Side-chain swaps in a nanobody directed at the 13 kDa ribonucleoprotein-associated protein

The target, the eukaryotic 13 kDa ribonucleoprotein-associated protein: MSAQPNPKAFPLANAQLTNQILDLIQQAQHYKQLKKGANEATKTLNRGICEFIVMTADVEPIEIVLHLPLLCEDKNVPYVFLPSKTALGRACGVSRPVIAASVTTNEARELNAQIQAVKNEIEKLLI

The starting nanobody: QVQLQESGGGLVQPGGSLRLSCAASGRIPSSSADSWFRQAPGKEREFVAVAMRKSGRKFYADSVQGRFTVSRDDAKNTVYLQMNSLKPEDTAVYYCAILTLGPDDEVVEYWGQGTQVTVSS

Predicted complex (target, then binder):
């Protein structure tokens, strides 16, 4: 079982950003600002309610999520790969792996600062 | 149907430079990623660099960051990989790949045949 990230999974978050994102995702689940799965993430992008997208670099086959980076480019939405679908599943509050998730917009402000901080860190992966 | 042809490979001494070219035949949509991968003998293919056409965002493997630059010339329909400060570890067959969205939001991949880069004293 290869644990190596798929070479098509770019950009890949480092350990610090991964932990920051997973913590935010746990909170987003509590505030009902989280959609889980590649199909649900796609819907949030098309509906314009998506703040950022996470995917996992260990999904097999990776082609299940490869449309998301390109769609995020079309929608000007930040995106990043995390190393582990199992860790993302735990952060999402489910007992199964999660291969993609969308953190959605909420006007309530509880998570606004953390969401913006994560978006800023994702943008730093850009040149 | 898009066809890709790499060129510019060759033998170069450590510390040298090469520029790889990837000429595309056919129209490439703006929802595309212009990528470079490489494969050394006995190793799995690995990511090198990518430029996202829509945003202009670029990503590089850690092993090449600061030494390689990906770019595009739209008039020539050509993608480039400028490789500076080459090391023996960079020896590999380099592949150009363009990933794009198809009409049903499926990813379509186009790949070249590869060009050999050899860094040896």
């Amino acid at each position: 079982m290869s644990a190596q990230p798929n070479p098509k999974a770019f950009p890949l978050a480092n350990a610090q950003l991964t932990n920051q994102i997973l913590d935010l995702i746990q909170q987003a689940q509590h505030y009902k600002q989280l959609k889980k799965g590649a199909n649900e993430a796609t819907k949030t992008l098309n509906r314009g309610i998506c703040e950022f997208i996470v995917m996992t670099a260990d999904v097999e086959p990776i082609e299940i999520v490869l449309h998301l980076p390109l769609l995020c480019e079309d929608k000007n939405v930040p995106y990043v790969f995390l190393p582990s679908k199992t860790a993302l599943g735990r952060a999402c509050g489910v007992s199964r792996p999660v291969i993609a998730a969308s953190v959605t917009t909420n006007e309530a402000r509880e998570l606004n600062a953390q969401i913006q901080a994560v978006k800023n860190e994702i943008e730093k992966l850009l040149i | 149907q898009v066809q890709l042809q790499e060129s510019g490979g060759g033998l170069v001494q450590p510390g040298g430079s090469l520029r790889l070219s990837c000429a595309a035949s056919g129209r490439i949509p703006s929802s595309s990623a212009d990528s470079w991968f490489r494969q050394a003998p006995g190793k799995e293919r690995e990511f090198v660099a990518v430029a996202m056409r829509k945003s202009g965002r670029k990503f590089y493997a850690d092993s090449v960051q600061g030494r390689f630059t990906v770019s595009r010339d739209d008039a020539k329909n050509t993608v480039y990989l400028q490789m500076n400060s080459l090391k023996p570890e960079d020896t590999a067959v380099y592949y150009c790949a363009i990933l794009t969205l198809g009409p049903d939001d499926e990813v379509v991949e186009y790949w070249g045949q590869g060009t050999q880069v050899t860094v040896s004293s």

The site centred on a target helix bearing L66, H67, L70 and the acidic E73 and D74. It extended to the target's N-terminal loop (P7, K8, F10, P11) and to L126 near its C-terminus. Numbering is sequential along each chain and follows no antibody scheme.

All structures and binding changes described here were computational predictions rather than observations. Each variant carried swaps in the binder and was compared with the baseline, the best design up to that point.

1. Swapping S to Q at position 32, F to G at position 59 and L to V at position 99 gave a variant that ranked far lower. The binder's F59, in CDR2, had rested against target F10, P11 and L126, whereas the other two only grazed target L70. The variant could not be placed reliably. Loss of the large hydrophobic side chain was a plausible cause, though it was not isolated.

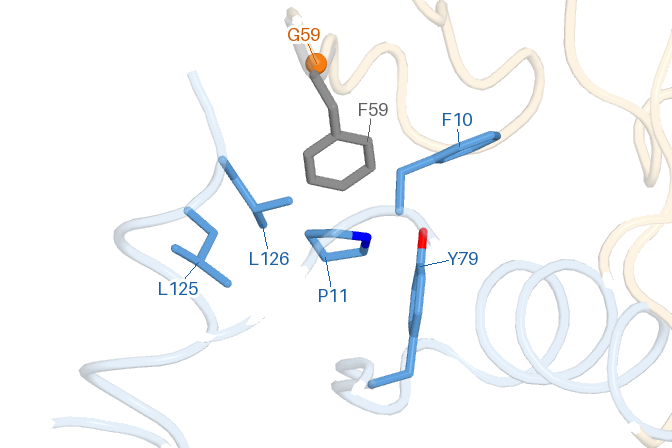
F to G at position 59, overlaid on the earlier pose, with the old side chain gray, the new residue orange and target F10, P11, Y79, L125 and L126 blue. Dashes in these pictures mark polar contacts in a single prediction; some don't hold up in repeat predictions, and the text doesn't count them.

2. With S to Q at position 31, K to Y at position 54 and L to H at position 101, the nanobody was predicted to bind much more weakly. Target D74 had accepted a hydrogen bond from binder S31 and formed a salt bridge with binder K54, while L101 in CDR3 had covered target H67 and L70. No dependable complex emerged to show which change mattered.

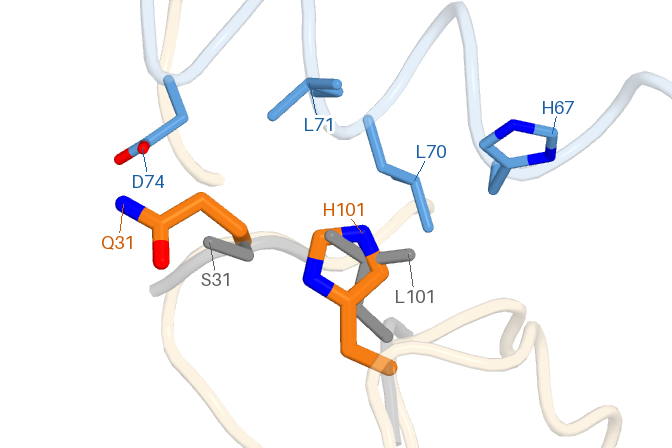
L to H at position 101 and S to Q at position 31, beside target H67, L70, L71 and D74.

3. The pair K to R at position 54 and T to V at position 100 came out ahead in the prediction and entered the baseline. Arginine kept the salt bridge to target D74 and the contact with E73, and now also lay against D74. Binder position 100 still only brushed target L70, while binder D105 gained contact with target H67. The broad guanidinium group may have suited the acidic patch, although the valine could also have contributed.

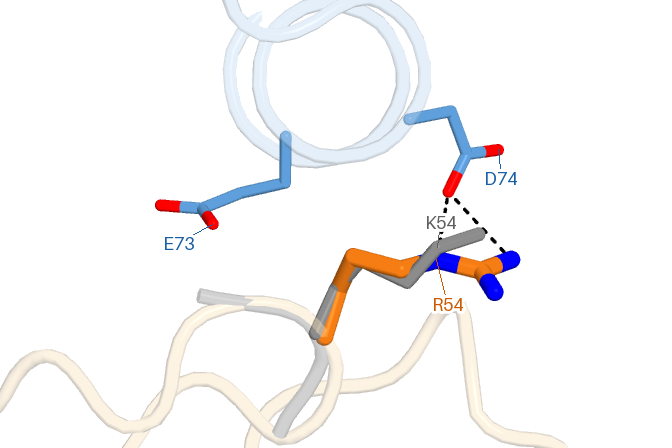
K to R at position 54, beside target E73 and D74.

4. Changing K to F at position 58 and L to F at position 101 was predicted to weaken binding greatly. Binder K58 had scarcely reached target I127, but L101 had nestled among target H67, L70 and L71. A rigid ring may have been too bulky there, though no trustworthy structure was available to confirm this.

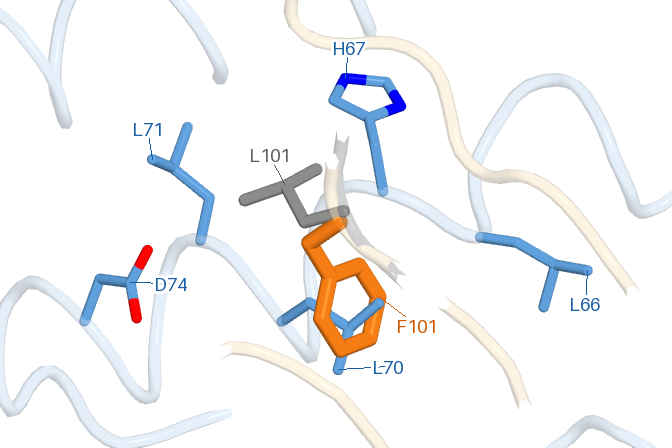
L to F at position 101, overlaid on the earlier pose near target H67, L70 and L71.

5. A variant combining S to T at position 32, D to S at position 105 and V to Q at position 107 was far inferior by the score. Its placement was uncertain. In the baseline, binder S32 had been peripheral, D105 had met target H67, and V107 had sat against target L66 and H67. A longer, polar glutamine perhaps fitted poorly where the compact valine had been.

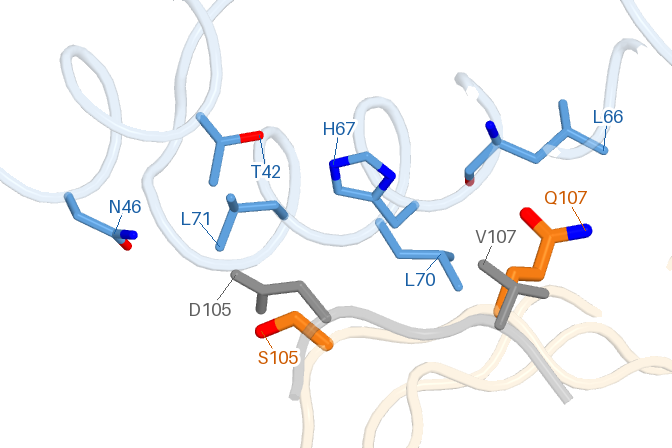
V to Q at position 107 and D to S at position 105, near target N46, L66 and H67.

6. Together, S to N at position 32, K to F at position 58 and V to N at position 107 ranked much lower. Binder N32 gained contact with target L70 and F58 stayed marginal, while N107 kept target L66 but lost H67. Binder S31 also lost its hydrogen bond to target D74, and framework F37 its contact with target P7. This again suggested, without proving it, a nonpolar preference at position 107.

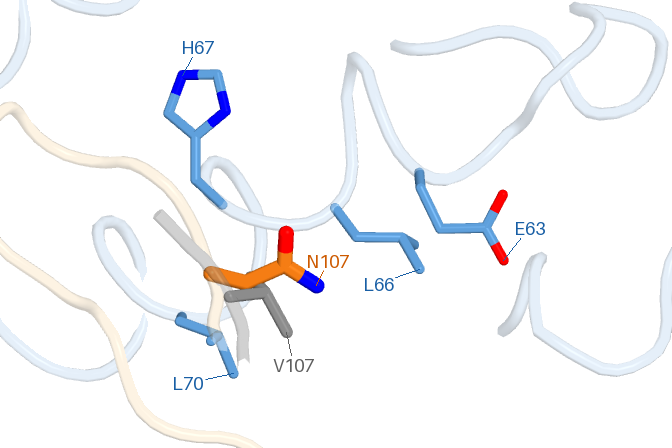
V to N at position 107, beside target E63, L66, H67 and L70.

7. The swaps S to N at position 31, S to D at position 32 and K to Q at position 58 came out far behind in the prediction. Binder N31 lacked the serine's hydrogen bond to target D74, D32 made no lasting contact, and Q58 remained at the rim. Binder V107 did gain target L70. The missing bond, or an added negative charge near an acidic surface, may have outweighed that gain.

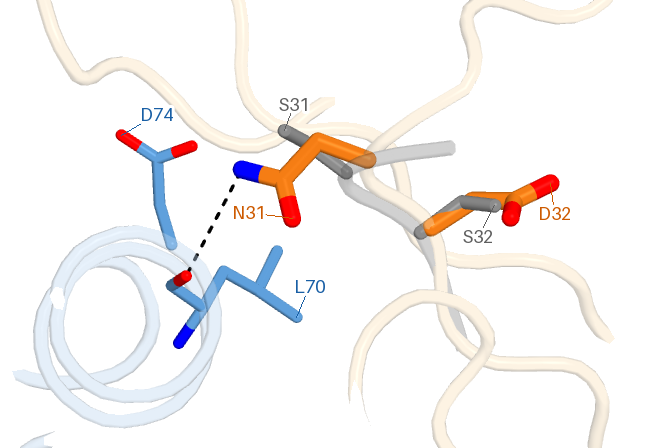
S to N at position 31 and S to D at position 32, near target L70 and D74.

8. Much weaker binding was predicted for A to W at position 33, M to V at position 52 and K to L at position 58. Binder A33 and K58 had only skimmed the target, whereas M52 had lain along target E73. Tryptophan might have crowded the interface, or valine fallen short of E73, but without a credible complex both ideas remained conjecture.

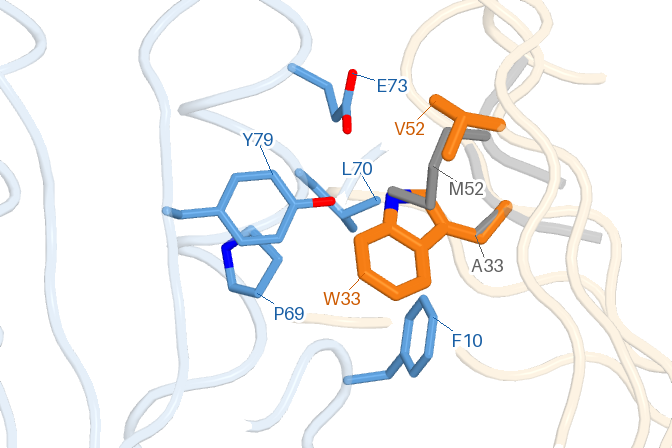
A to W at position 33 and M to V at position 52, near target F10, L70 and E73.

9. Swapping L to S at position 99 and D to N at position 105 left the ranking essentially unchanged, and the baseline stood. Binder S99 grazed target L70 as leucine had, and N105 preserved the contact with target H67. Elsewhere, binder F37 lost target P7, while binder E109 no longer sat close to the like-charged target E63. Neither the leucine's bulk nor the aspartate's charge appeared essential.

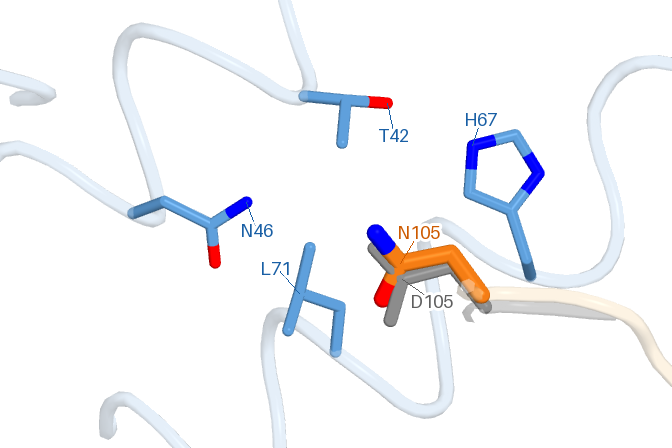
D to N at position 105, beside target T42, N46, H67 and L71.

10. With S to T at position 31, D to G at position 104 and E to I at position 109, the variant was markedly inferior by the score. Threonine did not keep the hydrogen bond to target D74, despite its hydroxyl. Isoleucine touched target K8 but could not replace the glutamate's salt bridge. Either loss could have mattered, as could added loop flexibility at position 104, which had no stable contact before or after.

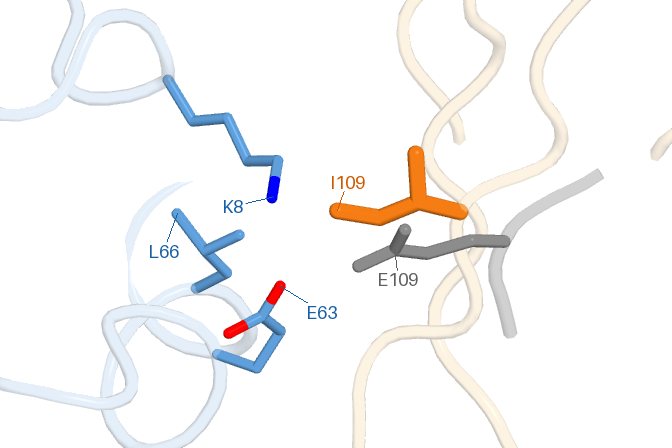
E to I at position 109, beside target K8, E63 and L66.

11. On its own, S to W at position 31 was predicted to weaken binding sharply. The small CDR1 hydroxyl that had bonded to target D74 gave way to a bulky indole, and the binder no longer had a well-defined placement. Since asparagine and threonine had also lost that bond, serine's particular size and geometry seemed important.

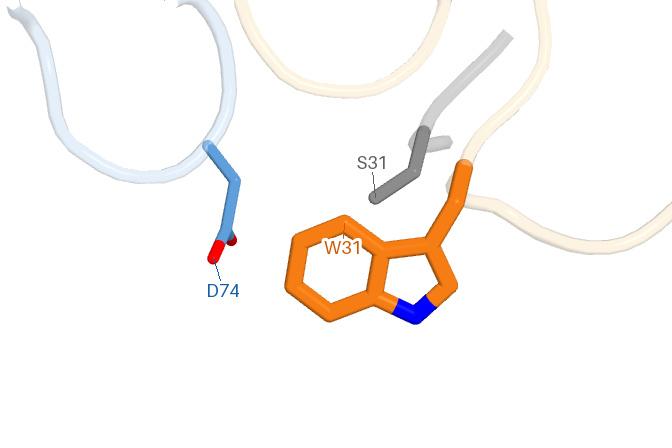
S to W at position 31, beside target D74.

12. The single swap D to Y at position 105 ranked higher and was carried forward. Aspartate had leaned only on target H67, whereas tyrosine also reached target T42 and L71 and formed a hydrogen bond to N46. Because neutral asparagine had brought no evident benefit in variant 9, the gain probably came from the ring's surface and the hydroxyl's reach more than from removing the charge.

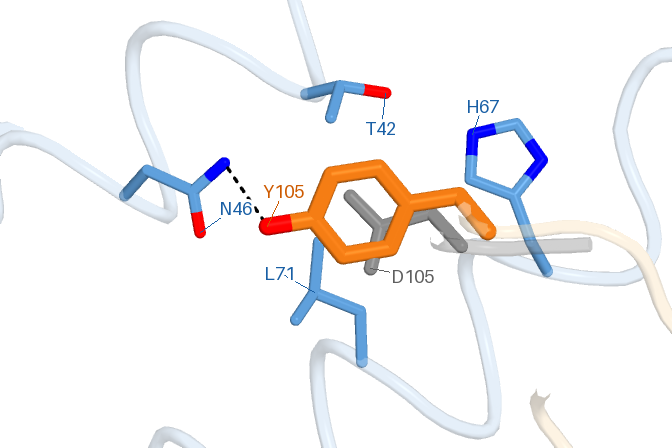
D to Y at position 105, beside target T42, N46, H67 and L71.

13. Pairing L to I at position 99 with L to F at position 101 put the variant far behind in the prediction. No reliable binding mode was found. Binder L99 had hardly met the target, while L101 had fitted against target H67, L70 and L71. Phenylalanine at 101 had now accompanied two large declines, which made it the likelier cause, although it was never tested alone.

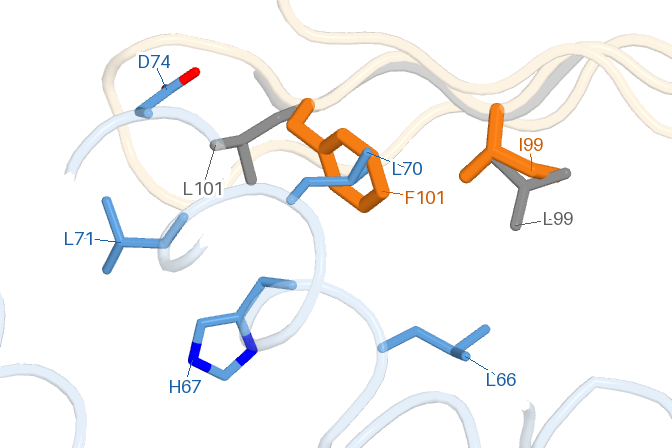
L to F at position 101 and L to I at position 99, overlaid on the earlier pose near target H67, L70 and L71.

14. The combination of S to E at position 31, R to P at position 57 and E to Q at position 109 ranked far lower. Binder R57 had formed salt bridges with target E73 and E123 and touched L126, while binder E109 had paired with target K8. The swaps removed both charges and put an acid where serine had bonded to target D74. Proline may also have distorted CDR2, but the modelled complex was too uncertain to tell.

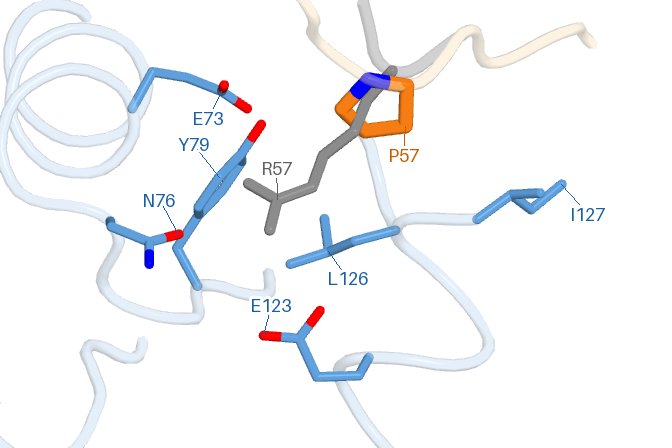
R to P at position 57, overlaid on the earlier pose near target E73, E123 and L126.

15. Changing only F to R at position 59 gave a nanobody predicted to bind more weakly. Arginine retained target F10 but lost P11 and L126. Although binder R57 gained target F10, binder F37, F47 and R54 lost close packing with target P7, F10 and D74, respectively. A charged side chain apparently suited this hydrophobic patch poorly.

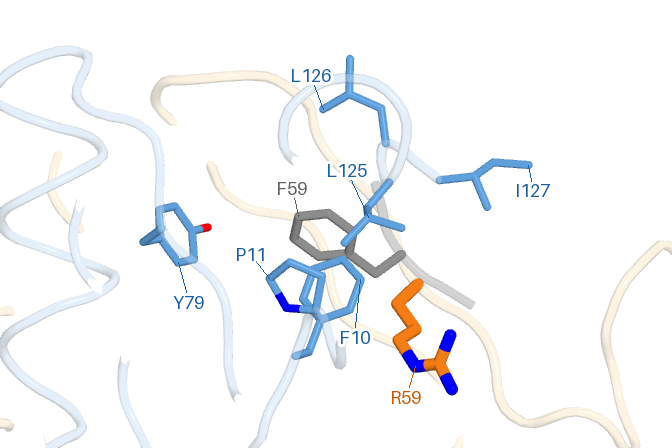
F to R at position 59, beside target F10, P11 and L126.

16. A variant with M to Y at position 52, R to N at position 54 and L to E at position 101 came out about level in the prediction and was not adopted. It sat differently on the target. Binder E101 lay against target G37, A38, N39 and I99, with hydrogen bonds to N39 and the A38 backbone. Binder Y52 moved to target E63, L66 and H67, and N54 lacked the salt bridge to target D74. The tie therefore said little about these swaps in the original orientation.

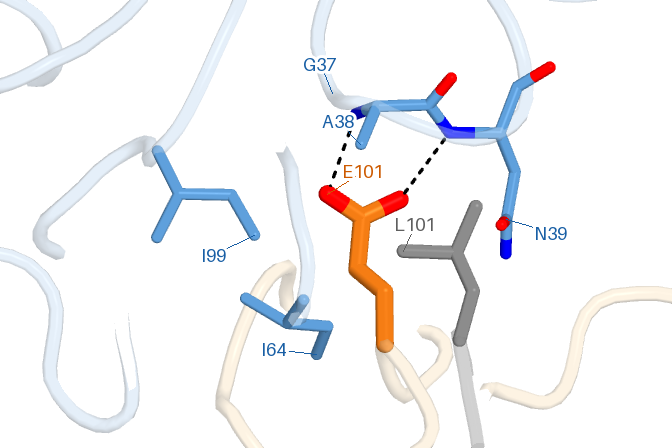
L to E at position 101, with the old binder overlaid on the new pose near target G37, A38, N39 and I99.

17. Swapping A to S at position 33, M to Y at position 52 and F to L at position 59 proved far superior by the score and set a new baseline. Binder Y52 kept target E73 and added L70, L59 held target F10 and L126 without P11, and S33 remained marginal. Binder S55 and R57 settled against target E73, while R54 left it and S55 lost a backbone hydrogen bond to it. Wider coverage of the helix by tyrosine was a plausible explanation, but no swap could be credited individually.

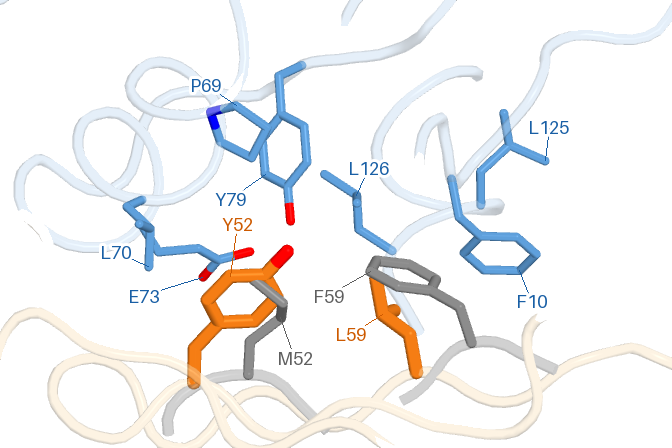
F to L at position 59 and M to Y at position 52, near target F10, L70, E73 and L126.

Variant 17 was the best design overall. It ranked far higher than the start, had a confidently modelled interface, and carried the new residues S33, Y52, R54, L59, V100 and Y105.

Its sequence: QVQLQESGGGLVQPGGSLRLSCAASGRIPSSSSDSWFRQAPGKEREFVAVAYRRSGRKLYADSVQGRFTVSRDDAKNTVYLQMNSLKPEDTAVYYCAILVLGPDYEVVEYWGQGTQVTVSS

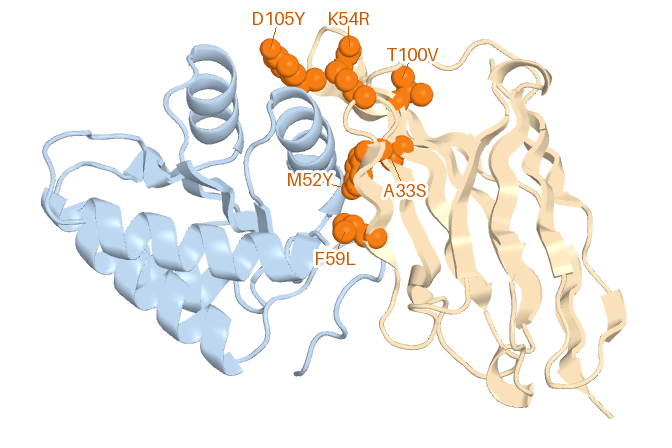
The final complex, with the target pale blue, the binder pale orange and the side chains that differ from the start as orange spheres.

Taken together, the predictions favored a binder that met the target's acidic E73 and D74 with hydrogen-bond donors and positive charge: serines at 31 and 55 and arginines at 54 and 57. Along the target's L66, H67, L70 and L71, they favored aliphatic side chains at binder positions 101 and 107, flanked by a tyrosine at 105 reaching target N46 and, less certainly, another at 52. The target's P7, F10 and L126 were best covered by the binder's framework F37 and F47 and a hydrophobic residue at 59, with binder E109 pairing with target K8.

The clearest things to avoid, judging from single swaps, were tryptophan at 31 and arginine at 59. Combined swaps also argued, more tentatively, against other replacements of S31, glycine at 59, rings at 101, polar amides at 107 and removal of the charges at 57 and 109.